# Fitting a nanobody to the helices of a Sel1 repeat protein

This site asks a binder to cover exposed rings and aliphatic side chains while also satisfying the amides, backbone groups and charges among them. Burying a nonpolar surface is generally favorable, but burying a polar group without a partner is costly. The target is a Sel1 repeat family protein from Gammaproteobacteria, and the binder is a 118-residue nanobody. All structures and binding changes here are computed from predicted interfaces, not measured.

Target: MRYSWLILLVLLVGCASRPSERAIINMPVSDVLPLAEEGDSNAMHALCYRYLYGEDGAQKNYETAFKWCEKSALTGQSSSLTLLAEMYYLGQYVKRDYDKAFTYYKKAAGKDHNHAQFMLFVMYNSGQSVEKDIKKAEYWIKRAARNGNPQAQKILRN

Starting nanobody: QVQLQESGGGLVQAGGSLRLSCAASGTIIATMPVGWYRQAPGKEREFVATIFPDDDTYYADSVKGRFTISRDNAKNTVYLQMNSLKPEDTAVYYCAVYSFRPYWPYYWGQGTQVTVSS

Numbering is sequential along each chain and follows no antibody scheme.

In the starting model, the binder's CDR2 and nearby framework meet the target's C-terminal end. Binder Phe47, Phe52 and Tyr58 gather around target Gln153, while binder Asp54 and Asp56 pair with target Lys154. CDR3 reaches from target Pro150 across to Tyr49, Tyr53, Leu83 and His115.

## CDR3, from target Pro150 to Tyr49

Round 1. Introduced into the starting design, Y98I+R101P+P102F produces a large loss in predicted binding. Binder Ile98 still touches target Pro150 but cannot make the hydrogen bond that Tyr98 gives to the backbone of target Gly148. Binder Pro101 stays against target Tyr53, and Phe102 extends its position's reach from target His115 to Tyr53 and Glu86. Farther away, binder Tyr59 and Lys64 lose their hydrogen bonds to target Asn158. The added ring apparently fails to offset the other changes, and the starting design stays.

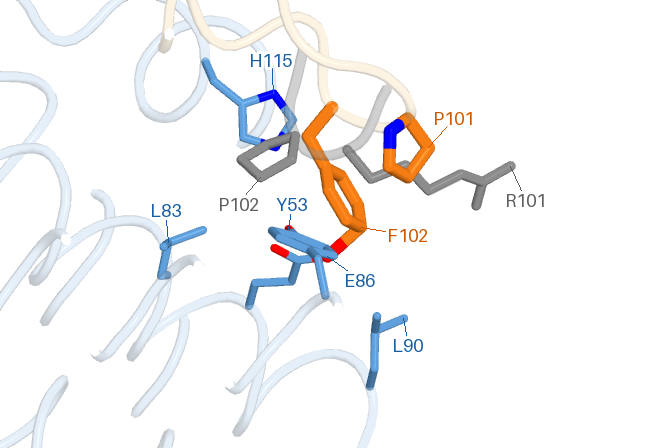
P102F and R101P near target Tyr53, Glu86 and His115, with old side chains in gray, new ones in orange and target residues in blue. Dashes in these pictures mark polar contacts in a single prediction; the text goes by what most predictions agree on, which may be fewer bonds.

Round 2. The mutant is I28N+S99P+W104F, and it is predicted to be affinity-enhancing. Binder Phe104 keeps the tryptophan's contacts with target Thr82, Leu83, His113 and His115 and adds Ser79, suggesting that the smaller ring seats better. Binder Pro99 only grazes target Tyr49, where serine rests more fully, though proline may stiffen the loop. Binder position 28 has no lasting contact either way.

Elsewhere, binder Arg101 gains a salt bridge to target Glu86 and binder Tyr107 a hydrogen bond to target Asp56, while hydrogen bonds to target Asn158 disappear. No one mutation can take the credit, and all three carry forward as the best design so far.

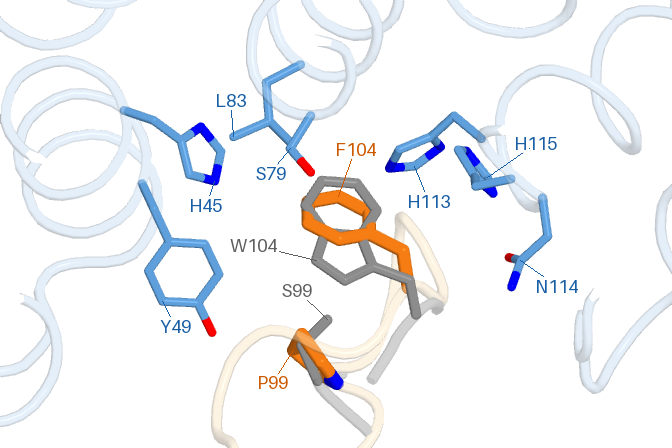
W104F and S99P with target Tyr49, Ser79, Leu83, His113 and His115.

Round 3. Adding Y98F+P105Y+Y107W to the binder should make binding much weaker. Lacking a hydroxyl, binder Phe98 keeps target Pro150 but drops the bond to Gly148. Binder Trp107 gives up the tyrosine's hydrogen bond to target Asp56 and only brushes target Ile25. Binder position 105 goes from a faint touch on target Asn114 to no stable contact, and the salt bridge to target Glu86 breaks. The lost polar interactions are a plausible cause, and the set is dropped.

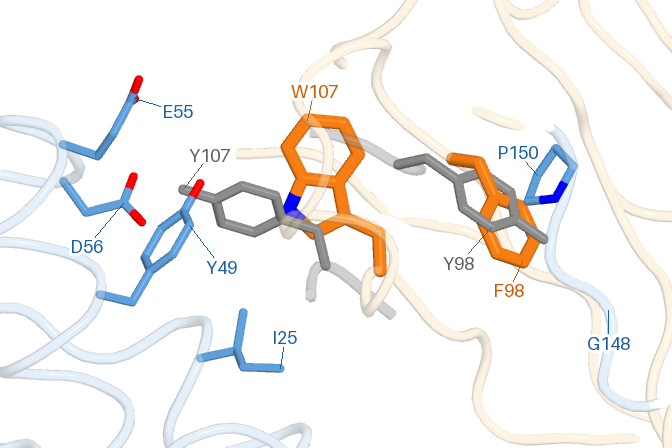
Y107W and Y98F with target Ile25, Asp56, Gly148 and Pro150.

Round 4. After Y98I+Y106I, the binder is expected to show a large loss in affinity relative to the best design so far. Binder Tyr106 lies against target Ile25 and Tyr49, whereas the shorter, branched isoleucine holds neither. Binder Ile98 again lacks the bond to target Gly148. The nanobody shifts, regaining target Asn158 but losing the Glu86 salt bridge, which suggests that these tyrosines help position this version of the loop. Neither mutation is kept.

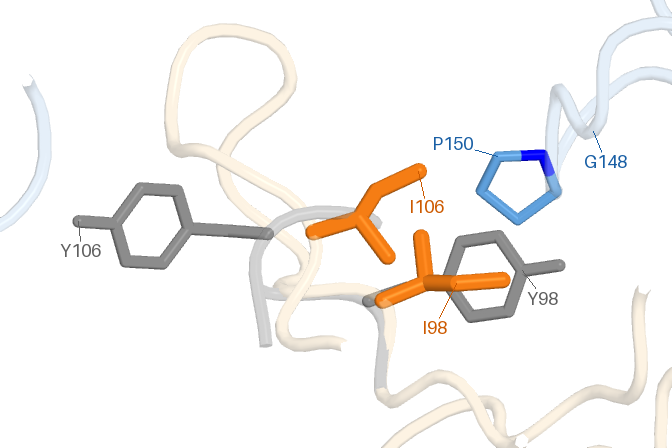
Y106I and Y98I with target Gly148 and Pro150, the old binder overlaid on the new pose.

Round 5. In the model, Y98R+P102L renders the binder less sticky toward the target. Binder Arg98 touches target Pro150 without bonding to Gly148. Binder Pro102 nestles among target Tyr53, Leu83 and His115, but Leu102 meets target Gln151 instead. As the pose moves, binder Tyr103 swings toward target Tyr53 and Glu86, and binder Phe104 leaves target His115. Proline's constrained backbone may help hold these neighboring rings in place. The round 2 design stays.

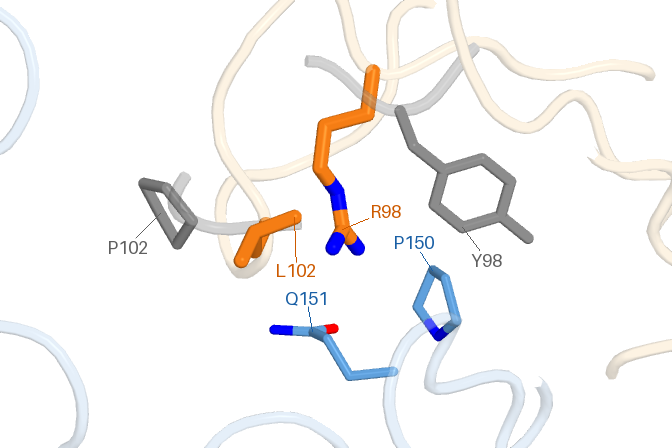
P102L and Y98R with target Pro150 and Gln151, the old binder overlaid on the new pose.

## CDR2 at the C-terminal helix, alongside CDR3

Round 6. Introduced into the best design so far, Y58R+F104L+Y107M produces a large loss in computed binding. Beforehand, binder Tyr58 rests on target Gln153 and Arg157, binder Phe104 fills the patch around target Leu83, and binder Tyr107 bonds to target Asp56. The variant cannot be placed reliably on the target, so no new contacts explain the result. Removing rings from separate parts of the interface may leave too little to anchor it, and nothing carries forward.

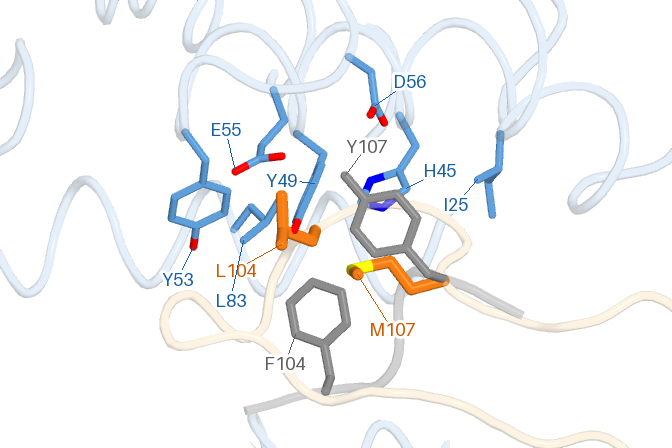
F104L and Y107M near target Ile25, Tyr49, Asp56 and Leu83, the variant overlaid on the earlier design's pose.

Round 7. The mutant is Y58R+Y106F+Y107F, and it is predicted to be strongly affinity-reducing. Binder Arg58 hydrogen-bonds to the backbone of target Gln153, but binder Asp56 loses its salt bridge to target Arg157, perhaps because the new positive charge disturbs that pair. In a shifted pose, binder Phe106 has no stable partner, and Phe107 trades target Ile25 and Asp56 for Tyr49. The missing hydroxyls may matter, but their effect cannot be separated from the arginine's. The set is dropped.

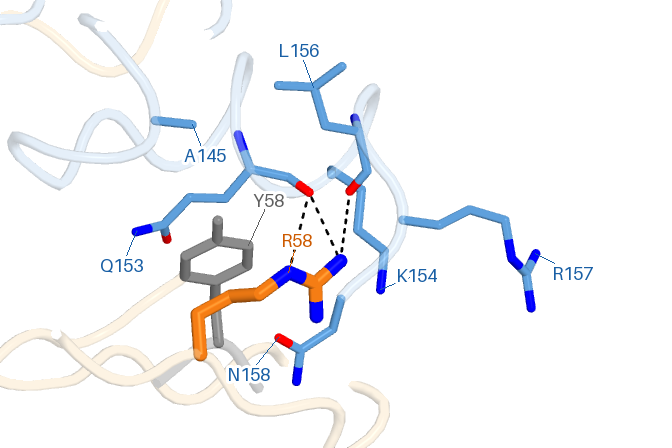
Y58R with target Gln153, Lys154, Arg157 and Asn158.

Round 8. Adding F52Y+Y98F+R101G should make binding much weaker in the model. Binder Tyr52 keeps the phenylalanine's contacts with target Pro150 and Lys154 and adds hydrogen bonds to target Gln153 and the Pro150 backbone. However, binder Phe98 loses the bond to target Gly148, and binder Gly101 has no side chain to pair with target Glu86. Glycine may also loosen the loop. Any benefit in CDR2 seems outweighed, and none of these is kept.

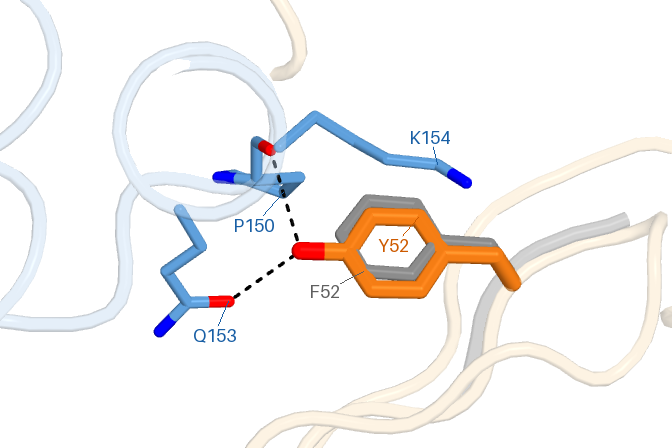
F52Y with target Pro150, Gln153 and Lys154.

Round 9. After T50S+Y103F+Y107L, the binder shows a large predicted loss in affinity. Binder Ser50 preserves threonine's hydrogen bond to target Gln153, so the cause more likely lies in CDR3. Binder Tyr103 sits on target Pro150 and Gln151, its backbone bonded to target Asn149, whereas Phe103 moves to target Glu86 and His115 in an altered pose. Binder Leu107 cannot bond to target Asp56 through its side chain, and binder Arg101 switches from target Glu86 to Glu55. The round 2 design stays.

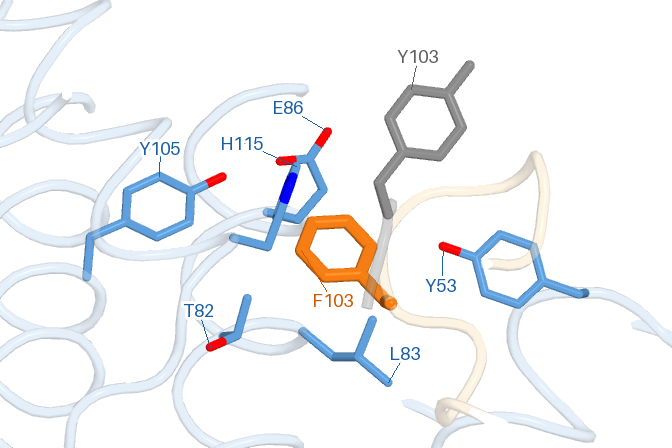
Y103F with target Tyr53, Leu83, Glu86 and His115, the old binder overlaid on the new pose.

## The middle of CDR3 and the surface around target His115

Round 10. As modelled, R101L+Y103Q+Y106T renders the binder far less sticky toward the target. Binder Leu101 forfeits the salt bridge to target Glu86, binder Thr106 loses target Ile25 and Tyr49, and binder Gln103 leaves target Pro150 for Tyr53. The pose changes, and even the unmutated binder Phe104 pulls away from target Leu83, His113 and His115. Its seating probably depends on its neighbors. These mutations are dropped.

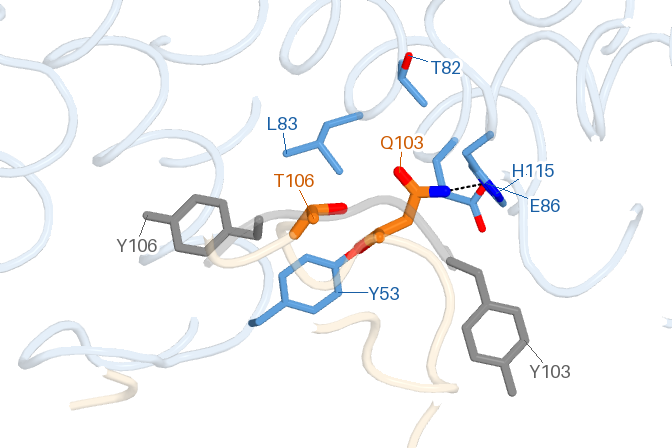
Y103Q and Y106T with target Tyr53, Leu83 and His115, the old binder overlaid on the new pose.

Round 11. Introduced into the best design so far, P99I+Y103F produces a large loss in predicted binding. Binder Ile99 skims target Tyr49 just as proline does. Binder Phe103 retains target Gln151 but loses Pro150 and the backbone bond to Asn149. Binder Arg101, Tyr106 and Tyr107 also shed contacts. Such scattered losses suggest a change in loop shape, which either mutation could cause, and neither is kept.

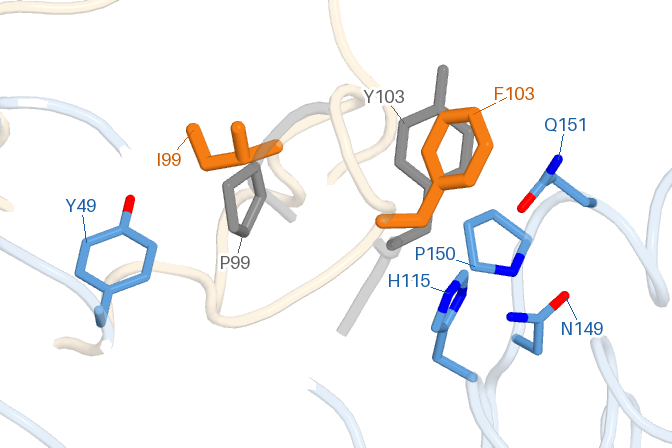
Y103F and P99I with target Tyr49, Asn149, Pro150 and Gln151.

Round 12. The mutant is Y98A+P105Y, and it is predicted to be affinity-enhancing. Binder Ala98 gives up both target Gly148 and Pro150. Binder Tyr105, replacing a proline that hardly reaches target Asn114, now lies on target Pro150, and binder framework Tyr37 gains a hydrogen bond to the backbone of target Asn147.

In round 3, the same Tyr105 finds no partner while binder position 98 holds a bulky phenylalanine. A reasonable inference is that alanine clears room for the new ring, although neither mutation is tested alone. Both carry forward into the best design so far.

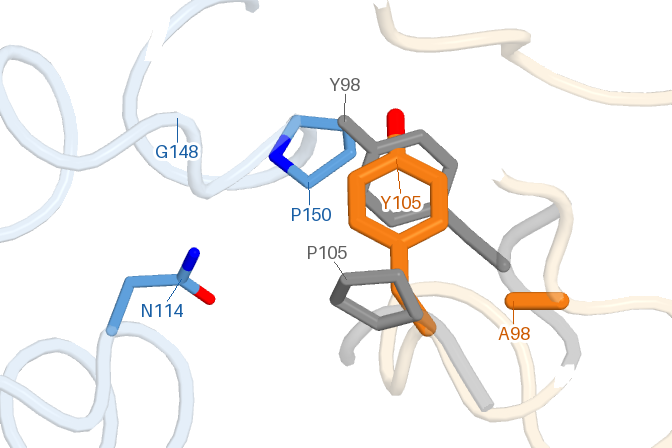
P105Y and Y98A with target Asn114, Gly148 and Pro150.

Round 13. Adding T57L+R101K+Y105G is expected to make binding much weaker. Binder position 57 has no stable contact before or after. Binder Arg101 by now only grazes target Tyr53, and lysine does the same. Binder Gly105 removes a ring from target Pro150, and binder Tyr103 lets go of that proline too. Binder Tyr37 loses its bond to target Asn147, and binder Phe100 leaves target Glu55. Y105G is the likeliest cause, and the round 12 design stays.

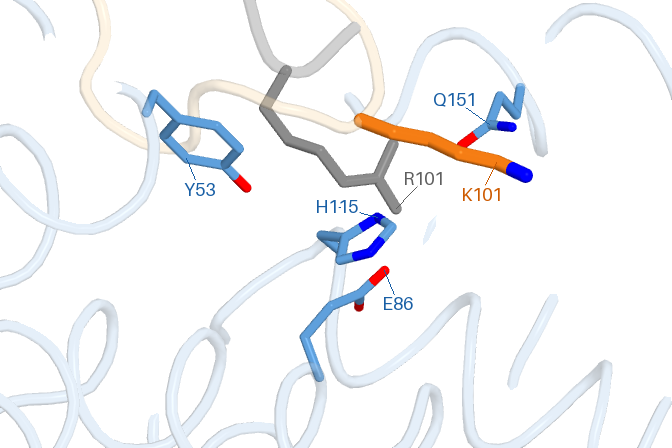
R101K with target Tyr53, Glu86, His115 and Gln151.

Round 14. After Y103L+F104Y, the binder shows a large computed loss in affinity. Binder Phe104 sits among target His45, Tyr49, Ser79, Thr82, Leu83 and His113, yet Tyr104 holds none of them, perhaps because the pocket cannot accommodate a hydroxyl. Binder Leu103 leaves target Pro150 and only brushes Tyr49 and His115. Binder Tyr105 also abandons target Pro150 for Ile25, His45 and Tyr49. Neither mutation is kept.

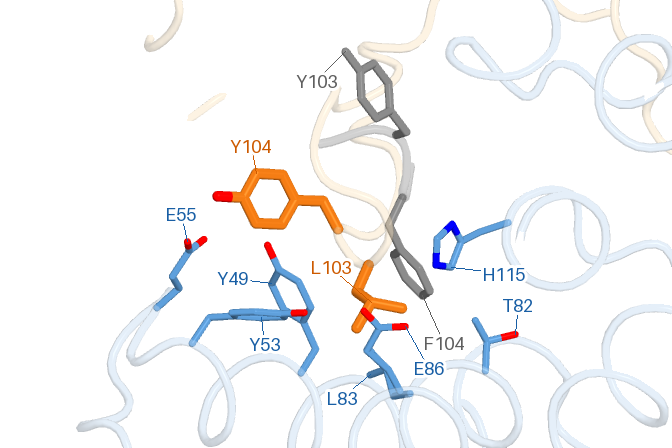
F104Y and Y103L with target Tyr49, Thr82, Leu83 and His115.

Round 15. F100G+Y103N+F104T is predicted to render the binder less sticky toward the target. Binder Gly100 loses target Glu55, and binder Asn103 exchanges target Pro150 for glancing contacts with His113, Asn114 and His115. Of the phenylalanine's pocket, binder Thr104 keeps only target His113. Small side chains probably cover too little surface, though the contacts do not explain why this loss is milder than that of round 14. The set is dropped.

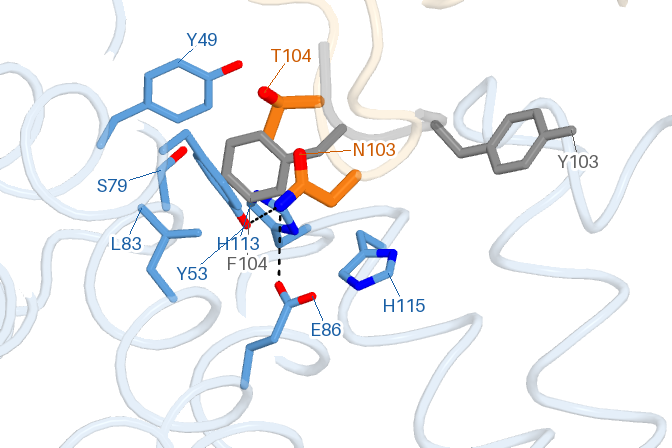
F104T and Y103N with target Tyr49, Ser79, Leu83, His113 and His115.

## The whole interface

The best design overall comes from round 12 and carries I28N+Y98A+S99P+W104F+P105Y. Its predicted binding is far better than that of the start, and its interface is modelled with confidence.

Final nanobody: QVQLQESGGGLVQAGGSLRLSCAASGTNIATMPVGWYRQAPGKEREFVATIFPDDDTYYADSVKGRFTISRDNAKNTVYLQMNSLKPEDTAVYYCAVAPFRPYFYYYWGQGTQVTVSS

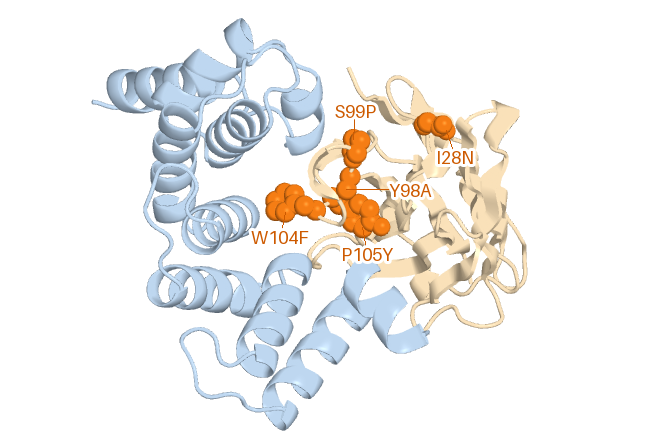
The final complex, with the target in pale blue, the binder in pale orange and side chains that differ from the start as orange spheres.

Because every round combines mutations, preferences at single positions are inferences. In CDR3, the predictions favor phenylalanine at binder position 104, in the pocket around target Thr82, Leu83 and His113. They favor binder Tyr103 and Tyr105 over target Pro150, with a small residue at 98 accompanying Tyr105, and prolines at 99 and 102 that may shape the loop. Binder Tyr106 and Tyr107 cover target Ile25 and Tyr49, and Tyr107 also bonds to target Asp56.

At the target's C-terminal end, the favored design keeps binder Phe47, Phe52 and Tyr58 for surface cover, Tyr37 and Thr50 for hydrogen bonds, and Asp54 and Asp56 opposite target Lys154.

The predictions disfavor every tested set that replaces binder Tyr103, Tyr106 or Tyr107, even with phenylalanine. The same holds for sets placing arginine at 58, isoleucine, phenylalanine or arginine at 98, leucine, tyrosine or threonine at 104, or glycine at 105. Above all, they favor a CDR3 whose rings stay seated together over one that gains a local contact while its neighbors come loose.